# Reading a minibinder interface on a DUF2383 domain, swap by swap

The surface covered here is a run of target helices, with leucines and valines set among charged side chains, plus the loop that follows. The target is a DUF2383 domain-containing protein from Anaeromyxobacter; the sequence shown may be one domain of it. The binder is a 94-residue minibinder. The structures and binding effects described here are all computed predictions; none has been measured.

Target sequence: MNVHEIAEELTNLVQLDVDAVVAYDRAIEAIGDGWIATELARFRLDHQRHILELSKALLDMNVRPPGAKPDMKGTILGSVTGLRARLGTEQALRAMKPNEELTTSTYARALAKPFPEELLELVRRNYADEQRHLAWLERALDQRLWEREQAGAAH

Starting binder sequence: MKEILDMIKELIDYVKKLLDNSSKYSKEDQEILKEIYKLFKLMEDYFKSFLKKSGDDVDEEDIEDVIELVNFLKDPFVKDLDKIIKRAKERKKK

The two are predicted to dock like this:
């Protein structure tokens, strides 16, 4: 990959993580407080870390990182997530699953590209975070964690 | 530019003070505070690197993008901190 191709891919991943932060922010705001919302906030922290790491990589290449604005996809996803999350914690979790499916699949496609070793390792670590987020959401839906939280169960 | 760096340093100092009194917080909230502290340090390092590379002749569009990024990242951190402080107050009321 040449410098232009690397910068384009990293910029795309920054935008992806920005969109994810907006979606999580909407879901967490609608849920309020609780251990489910706290876990989603930990995932949001991972996306914030991704943005910093990727933006630093762009800066080190003398490429201007993108501004932190959601694109049209991120704006639509964030709005839908906010509306669904107001219906309750179950719908917030169901809205976040397709968000993490998108981030996971996009990172998987990026890993197929011939990044330099240091950048490939960064992208691989971030991909592992996305896989962990998606796996947690799948278990939360399967186990109906919102019912356990409402009943005051330990998680 | 310098104002943004000063804001980041103030946020780092604030979280450090919370961590110095960590017994007020749950184990989970202590872990979140530690992560936020690390991310504020990363944000400081990023902004310092930007200032060094830009020198005195900083393009206005570049400045706007960096400020936007810093504010975007900062806002969720502040929301998380507010919740942690509220939970600590509720623990104290018993």
């Amino acid at each position: 990959m040449n410098v232009h191709e690397i910068a384009e891919e990293l910029t795309n991943l920054v935008q992806l993580d920005v969109d994810a932060v907006v979606a999580y922010d909407r879901a967490i705001e609608a849920i309020g407080d609780g251990w489910i919302a706290t876990e989603l906030a930990r995932f949001r922290l991972d996306h914030q870390r991704h943005i910093l790491e990727l933006s630093k990589a762009l800066l080190d290449m003398n490429v201007r990182p993108p501004g932190a604005k959601p694109d049209m996809k991120g704006t639509i996803l964030g709005s839908v997530t906010g509306l669904r999350a107001r219906l309750g914690t179950e719908q917030a979790l169901r809205a976040m699953k397709p968000n993490e499916e998108l981030t996971t699949s996009t990172y998987a496609r990026a890993l197929a590209k011939p990044f330099p070793e240091e950048l490939l390792e960064l992208v691989r670590r971030n991909y592992a975070d996305e896989q962990r987020h998606l796996a947690w959401l799948e278990r939360a839906l399967d186990q109906r964690l919102w019912e356990r939280e409402q009943a005051g169960a330990a998680h | 530019m310098k104002e943004i760096l000063d804001m980041i340093k103030e946020l780092i100092d604030y979280v450090k003070k919370l961590l110095d009194n960590s017994s007020k917080y749950s184990k989970e909230d202590q872990e979140i505070l530690k992560e936020i502290y690390k991310l504020f340090k990363l944000m400081e390092d990023y902004f310092k690197s930007f200032l060094k590379k830009s020198g005195d002749d900083v393009d206005e569009e570049d400045i706007e993008d960096v400020i936007e990024l810093v504010n975007f990242l900062k806002d969720p951190f502040v929301k998380d901190l507010d919740k942690i402080i509220k939970r600590a107050k509720e623990r104290k009321k018993k």

The starting binder uses two helices. On helix 2, Glu35, Ile36 and Leu39 meet target Leu45, Leu42 and Met43 meet target Leu52, and Tyr46 and Phe50 reach target Leu59. On helix 3, Phe72 sits against target Val18, Val21 and Val22, while Leu73, Pro76 and Phe77 cover the area around target Gln48. Charged pairs frame this greasy core, including binder Asp80 with target Arg44. The starting binder is the first "best design so far", and each mutant is compared with whichever design holds that place.

## L73N

Annotation for L73N: affinity-reducing, by a large predicted margin. Binder Leu73, on helix 3, lies against target Gln48, Ile51 and Leu52, and its backbone hydrogen-bonds to Gln48. Asn73 keeps only the backbone bond. The likely reason is that a polar side chain is a poor substitute for leucine beside Ile51 and Leu52. The starting design remains the best so far.

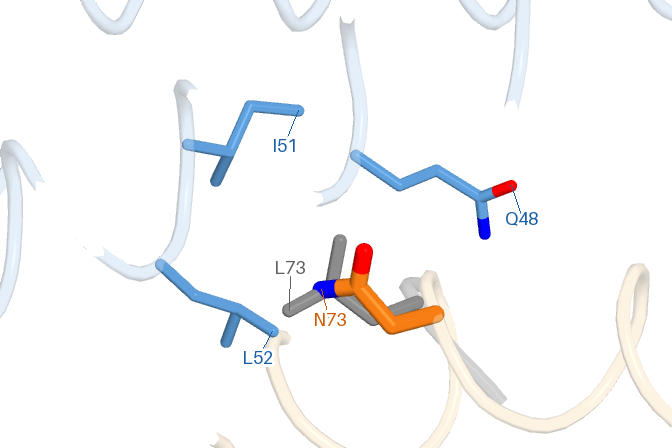
Close-up of L73N, with the old side chain in gray, the new one in orange and target residues Gln48, Ile51 and Leu52 in blue. Here and below, any dashes link polar atoms that lie close in one sampled model; the discussion ignores those that don't recur across predictions.

## D65F

What the D65F mutant does to binding, relative to the best design so far, is improve it, according to the prediction. Binder Asp65, on helix 3, only grazes target Arg64. Phe65 instead lies against target Lys69, Pro70 and Met72, and binder Leu69 and Phe72 also reach Met72. The model gives up the salt bridge from binder Glu61 to target Arg64, but the added nonpolar contact probably outweighs it. Phe65 is carried forward in the new best design.

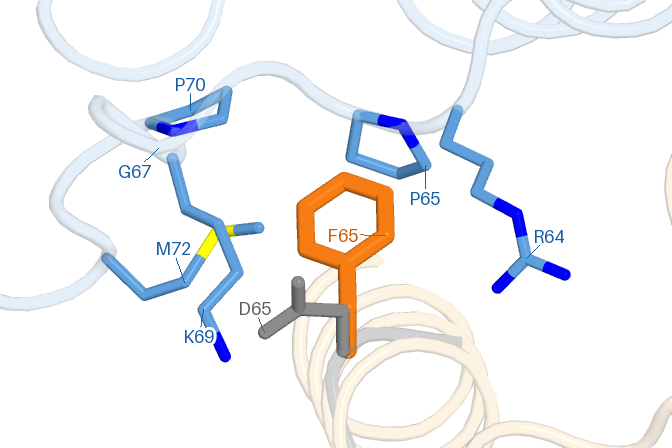
Close-up of D65F near target residues Arg64, Pro65, Gly67, Lys69, Pro70 and Met72.

## E35F/L73Y

For binding to the target, E35F/L73Y is harmful, with a large predicted loss. Binder Glu35, on helix 2, touches target Leu45 and forms a salt bridge with Arg49, despite lying near the like-charged Asp46. Phe35 still touches all three residues but cannot form the bridge, having no charge. Tyr73 gains a side-chain hydrogen bond to the backbone of target Gln48 and loses contact with Ile51. The swaps came together, so their shares are unknown. The best design so far is unchanged.

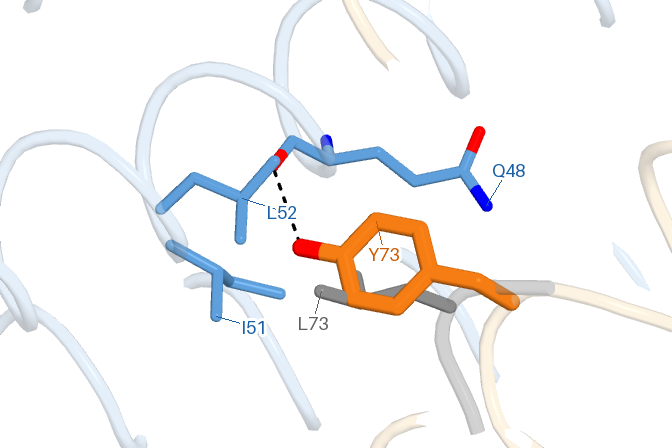
Close-up of L73Y, the helix 3 half of the pair, with target residues Gln48, Ile51 and Leu52.

## F50L/K79N

Relative to the best design so far, F50L/K79N greatly weakens the predicted association with the target. Binder Phe50, on helix 2, rests on target Leu59; binder Lys79, on helix 3, comes only marginally close to target Asp25. In the mutant the binder adopts a different pose, and neither new side chain holds a lasting contact. Leucine is smaller than phenylalanine and asparagine lacks lysine's charge, but the pair cannot show which change matters more. Neither swap is kept.

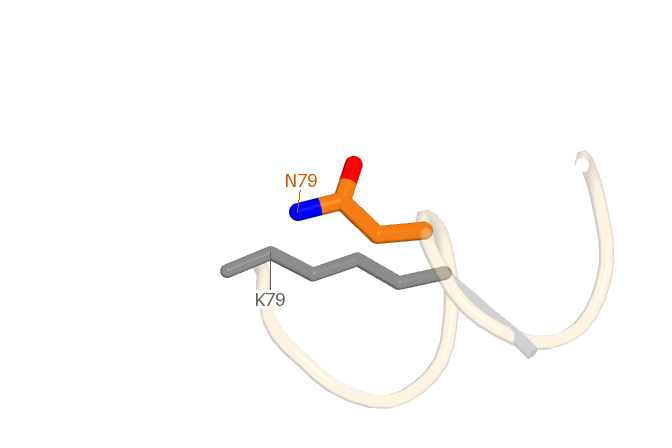
Close-up of K79N, with the old binder laid onto the new pose and no target residue near enough to be drawn.

## E35D

Annotation for E35D: affinity-reducing, with a large predicted drop. This swap stands alone and keeps the negative charge on helix 2. Even so, Asp35 makes only slight contact with target Leu45 and loses the salt bridge to Arg49. The pose shifts, and binder Leu39 and Met43 lose their contacts with target Leu45 and Leu52. Aspartate's shorter side chain probably cannot do glutamate's double job here. Glu35 stays in the best design so far.

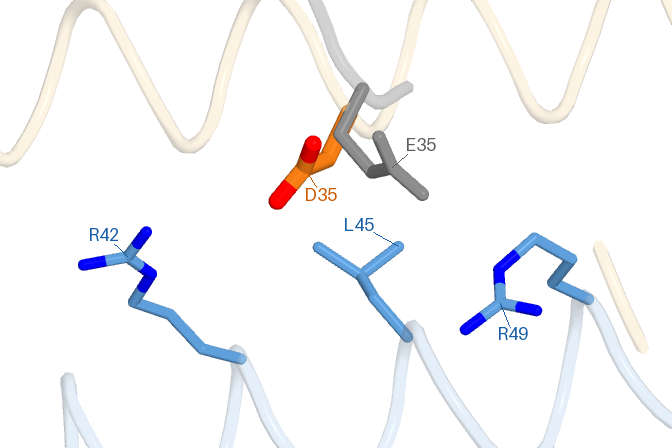
Close-up of E35D, with target residues Arg42, Leu45 and Arg49.

## K53N

What the K53N mutant does to binding, relative to the best design so far, is essentially nothing, as far as the prediction can tell. Binder Lys53, near the end of the helix 2 contact strip, lies along target Leu59 and hydrogen-bonds to Asn62. The shorter Asn53 loses that bond and most of the contact with Leu59. The unchanged ranking suggests that these contacts contribute little. The swap is not carried forward.

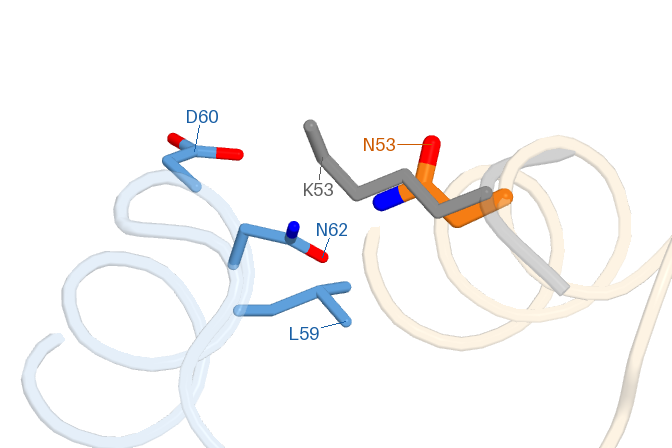
Close-up of K53N, with target residues Leu59, Asp60 and Asn62.

## P76D/D80T

For binding to the target, P76D/D80T is harmful, again by a large predicted margin. On helix 3, binder Pro76 touches target Arg44 and Gln48, and binder Asp80 forms a salt bridge with Arg44. In the mutant the pose is different: Asp76 pairs with target Arg84, and Thr80 makes only glancing contact with Leu87. Threonine has no charge with which to hold Arg44, a plausible part of the loss, though the pair leaves each share open. The best design so far stands.

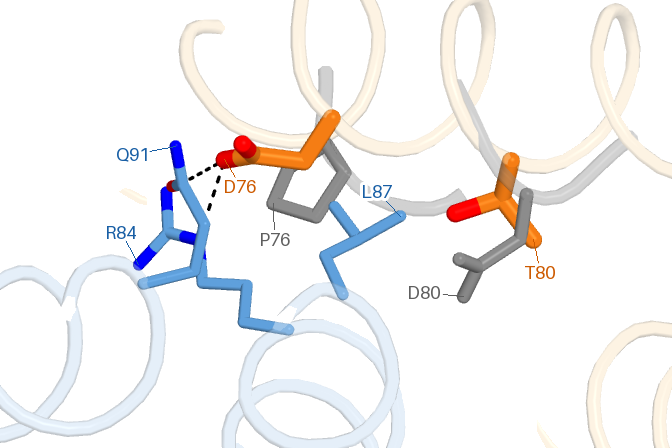
Close-up of P76D and D80T, with the old binder laid onto the new pose beside target residues Arg84, Leu87 and Gln91.

## F65T/F72V

Relative to the best design so far, F65T/F72V weakens the predicted association with the target, clearly but not drastically. Binder Phe65 covers target Lys69, Pro70 and Met72; Thr65 touches only Pro65. Binder Phe72 fills the area by target Val18, Val21, Val22 and Met72; Val72 reaches only Ala68. Both replacements are smaller, which probably leaves nonpolar surface uncovered. Binder Glu61 regains its bridge to target Arg64, but this does not rescue the mutant. Both phenylalanines stay.

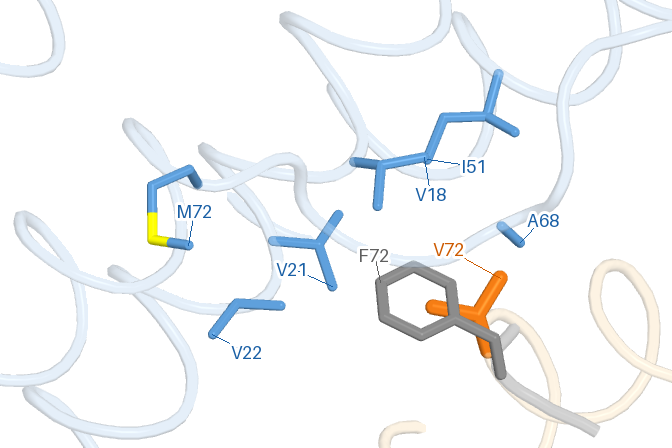
Close-up of F72V, with target residues Val18, Val21, Val22, Ile51, Ala68 and Met72.

## D80E

Annotation for D80E: affinity-reducing, and strongly so in the prediction. Binder Glu80 keeps the salt bridge to target Arg44 and adds contact with Ala41. Yet the pose shifts, and on helix 2 binder Glu35 loses target Leu45 and Arg49 while Leu39 loses Leu45. Glutamate's extra length may be what this spot cannot accommodate, since the charge is the same. Asp80 remains in the best design so far.

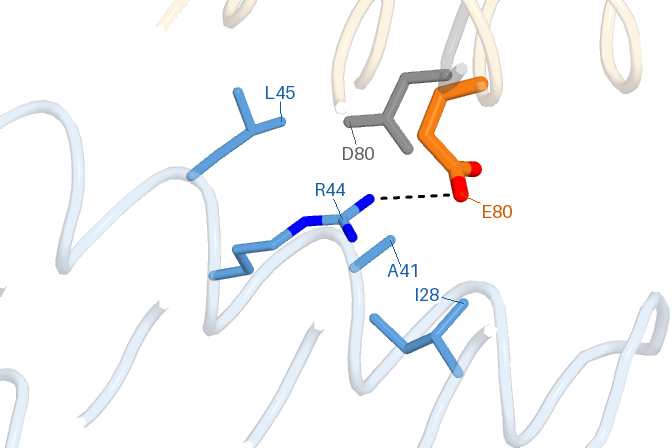
Close-up of D80E, with target residues Ile28, Ala41, Arg44 and Leu45.

## P76W

What the P76W mutant does to binding, relative to the best design so far, is reduce it, by a large predicted amount. Binder Pro76 sits against target Arg44 and Gln48; Trp76 lies on Arg84 instead, in a shifted pose. Binder Glu35 no longer meets target Leu45 or Arg49. Tryptophan is probably too bulky for the space proline occupies. Pro76 is retained.

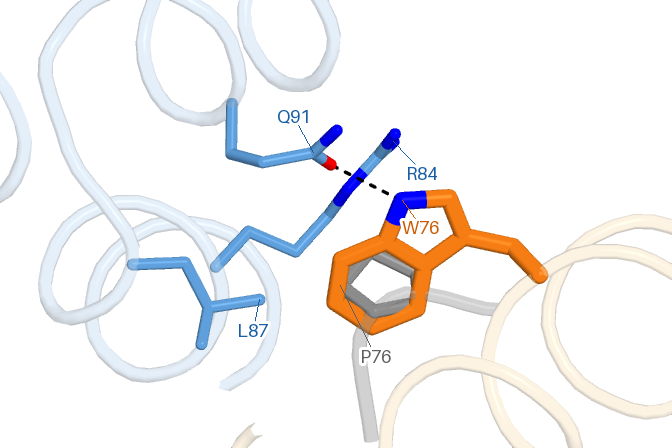
Close-up of P76W, with the old binder laid onto the new pose near target residues Arg84, Leu87 and Gln91.

## F50Y/F77H

For binding to the target, F50Y/F77H is harmful, with a large predicted penalty. Binder Phe50 touches target Leu59, and binder Phe77, on helix 3, touches Leu45 and Gln48. After the swaps the pose shifts and neither position keeps a stable contact. Both new side chains are more polar, which may suit these leucines less well, but the two effects cannot be separated. The best design so far does not change.

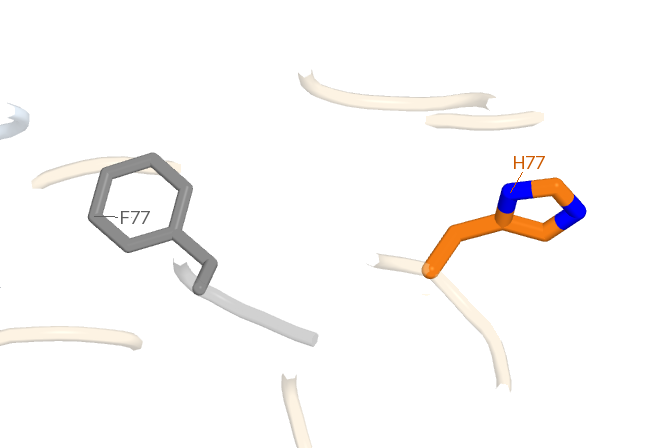
Close-up of F77H, with the old binder laid onto the new pose and no target residue near enough to be drawn.

## M43I/L69V

Relative to the best design so far, M43I/L69V greatly weakens the predicted association with the target. Binder Met43, on helix 2, touches target Leu52, and binder Leu69, on helix 3, touches Met72. The mutant's predicted placement is too uncertain to interpret, so its contacts cannot explain the loss. Met43 and Leu69 stay.

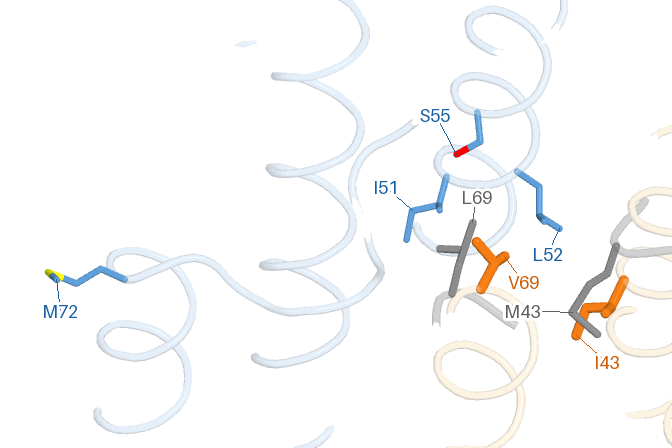
Close-up of L69V and M43I, with target residues Ile51, Leu52, Ser55 and Met72.

## E28L/L39F

Annotation for E28L/L39F: affinity-reducing, with a large predicted effect. Binder Glu28, early in helix 2, lies near the like-charged target Glu39; Leu28 instead touches Trp35 and Thr38. Binder Leu39 rests on target Leu45 and Arg49, whereas Phe39 covers Gln48, Arg49 and Leu52. Despite these gains, binder Glu35 loses its bridge to Arg49 and Ile36 loses Leu45. The larger Phe39 may disturb its neighbors, though the pair does not prove it. Neither swap is kept.

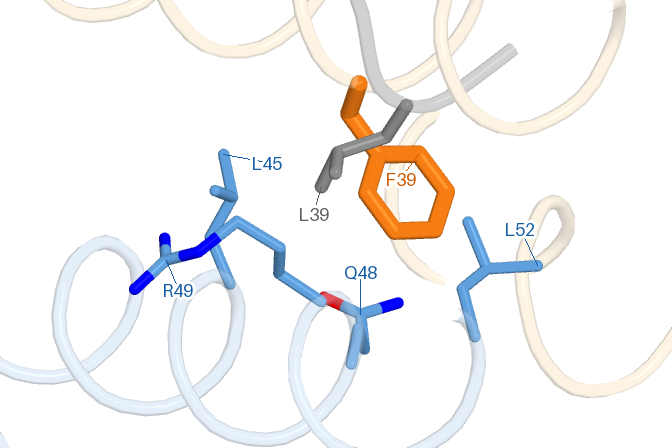
Close-up of L39F, with target residues Leu45, Gln48, Arg49 and Leu52.

## F50I/F72V

What the F50I/F72V mutant does to binding, relative to the best design so far, is reduce it, and the predicted drop is large. Binder Ile50 still touches target Leu59. Val72 keeps Val21 and gains Ala68 but loses Val18, Val22 and Met72, as expected of a smaller side chain. Binder Glu35 also loses its bridge to target Arg49. The contacts point more toward position 72, without isolating it. Both phenylalanines remain.

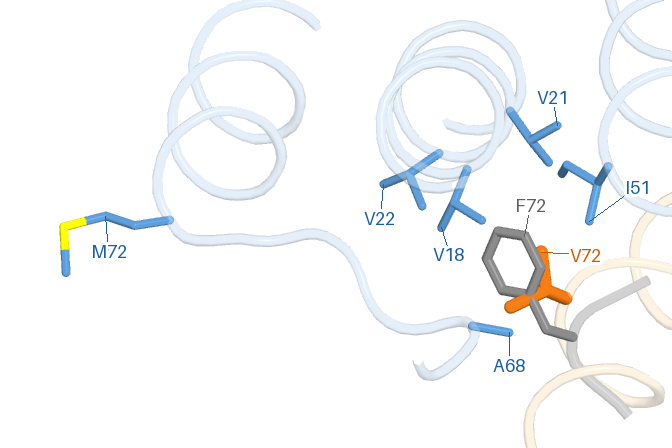
Close-up of F72V in this pair, with target residues Val18, Val21, Val22, Ile51, Ala68 and Met72.

## L73N/P76I

For binding to the target, L73N/P76I is beneficial, the prediction says. Binder Asn73 keeps its backbone bond to target Gln48, adds a side-chain hydrogen bond to the same residue and still touches Leu52. Ile76 holds Arg44 and Gln48, just as Pro76 did. Binder Phe65 moves from target Lys69 and Pro70 to Arg64 and Gly67, and Glu61 regains its bridge to Arg64. L73N alone fell far behind earlier, but in a binder that still had Asp65 and Pro76. The gain therefore belongs to the combination, and P76I alone is untested. Both swaps join Phe65 in the new best design.

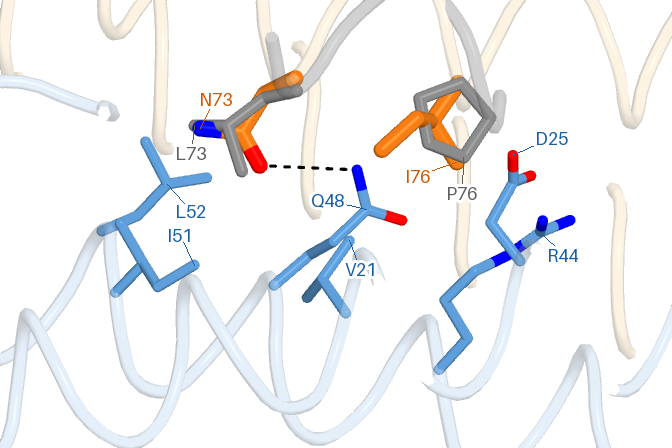
Close-up of L73N and P76I, with target residues Val21, Asp25, Arg44, Gln48, Ile51 and Leu52.

## M43L/L69F

Relative to the best design so far, M43L/L69F weakens the predicted association with the target, by a clear margin. Binder Leu43 keeps target Leu52. Leu69 now touches target Ile51, and Phe69 extends that contact to Leu52 and Ser55. Meanwhile, binder Glu68 loses its hydrogen bond to the backbone of target Ala68. The larger Phe69 may crowd out that neighbor, but the pairing leaves this unproven. Neither swap is carried forward.

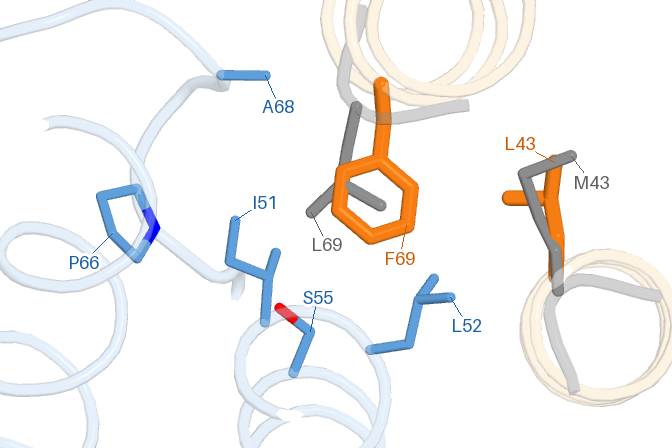
Close-up of L69F and M43L, with target residues Ile51, Leu52, Ser55, Pro66 and Ala68.

## The best design overall

The best design overall carries D65F, L73N and P76I, and is predicted to bind better than the starting binder.

Final binder sequence: MKEILDMIKELIDYVKKLLDNSSKYSKEDQEILKEIYKLFKLMEDYFKSFLKKSGDDVDEEDIEFVIELVNFNKDIFVKDLDKIIKRAKERKKK

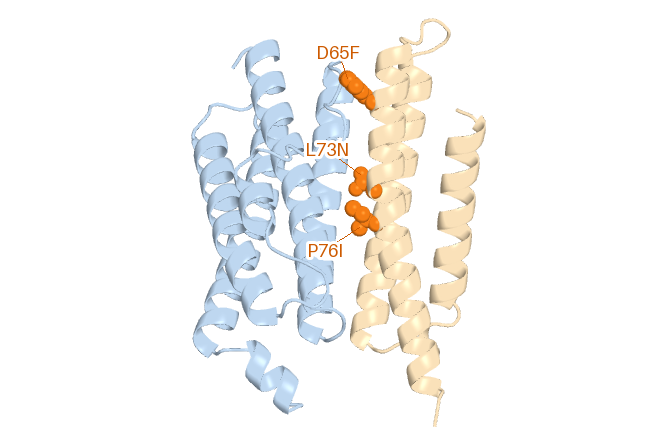
The whole final complex, with the target in pale blue, the binder in pale orange and the side chains changed from the start as orange spheres.

## What this target wants from a binder

The predictions favor a nonpolar core edged with well-placed charge. On helix 2, Leu39, Met43 and Phe50 serve target Leu45, Leu52 and Leu59; every replacement tried there ranks lower, though always alongside another swap. On helix 3, Phe72 suits the target valines, and both mutants with valine there lose ground, again in pairs. Phe65 has the clearest support, since D65F improves the prediction by itself.

Charge needs the right length as well as the right sign. Glu35 and Asp80 face target Arg49 and Arg44, and exchanging either for its longer or shorter acidic cousin is costly even as a single swap. Position 53 is more forgiving.

Around target Gln48, context matters. Asn73 is favored together with Ile76 and Phe65, but not alone in the starting binder. At position 76, a compact nonpolar side chain fits the predictions, while tryptophan is best avoided; aspartate also fares badly, though only tested with D80T. More contact is not a reliable guide by itself: several swaps gain a neighbor at their own position while contacts elsewhere fall away.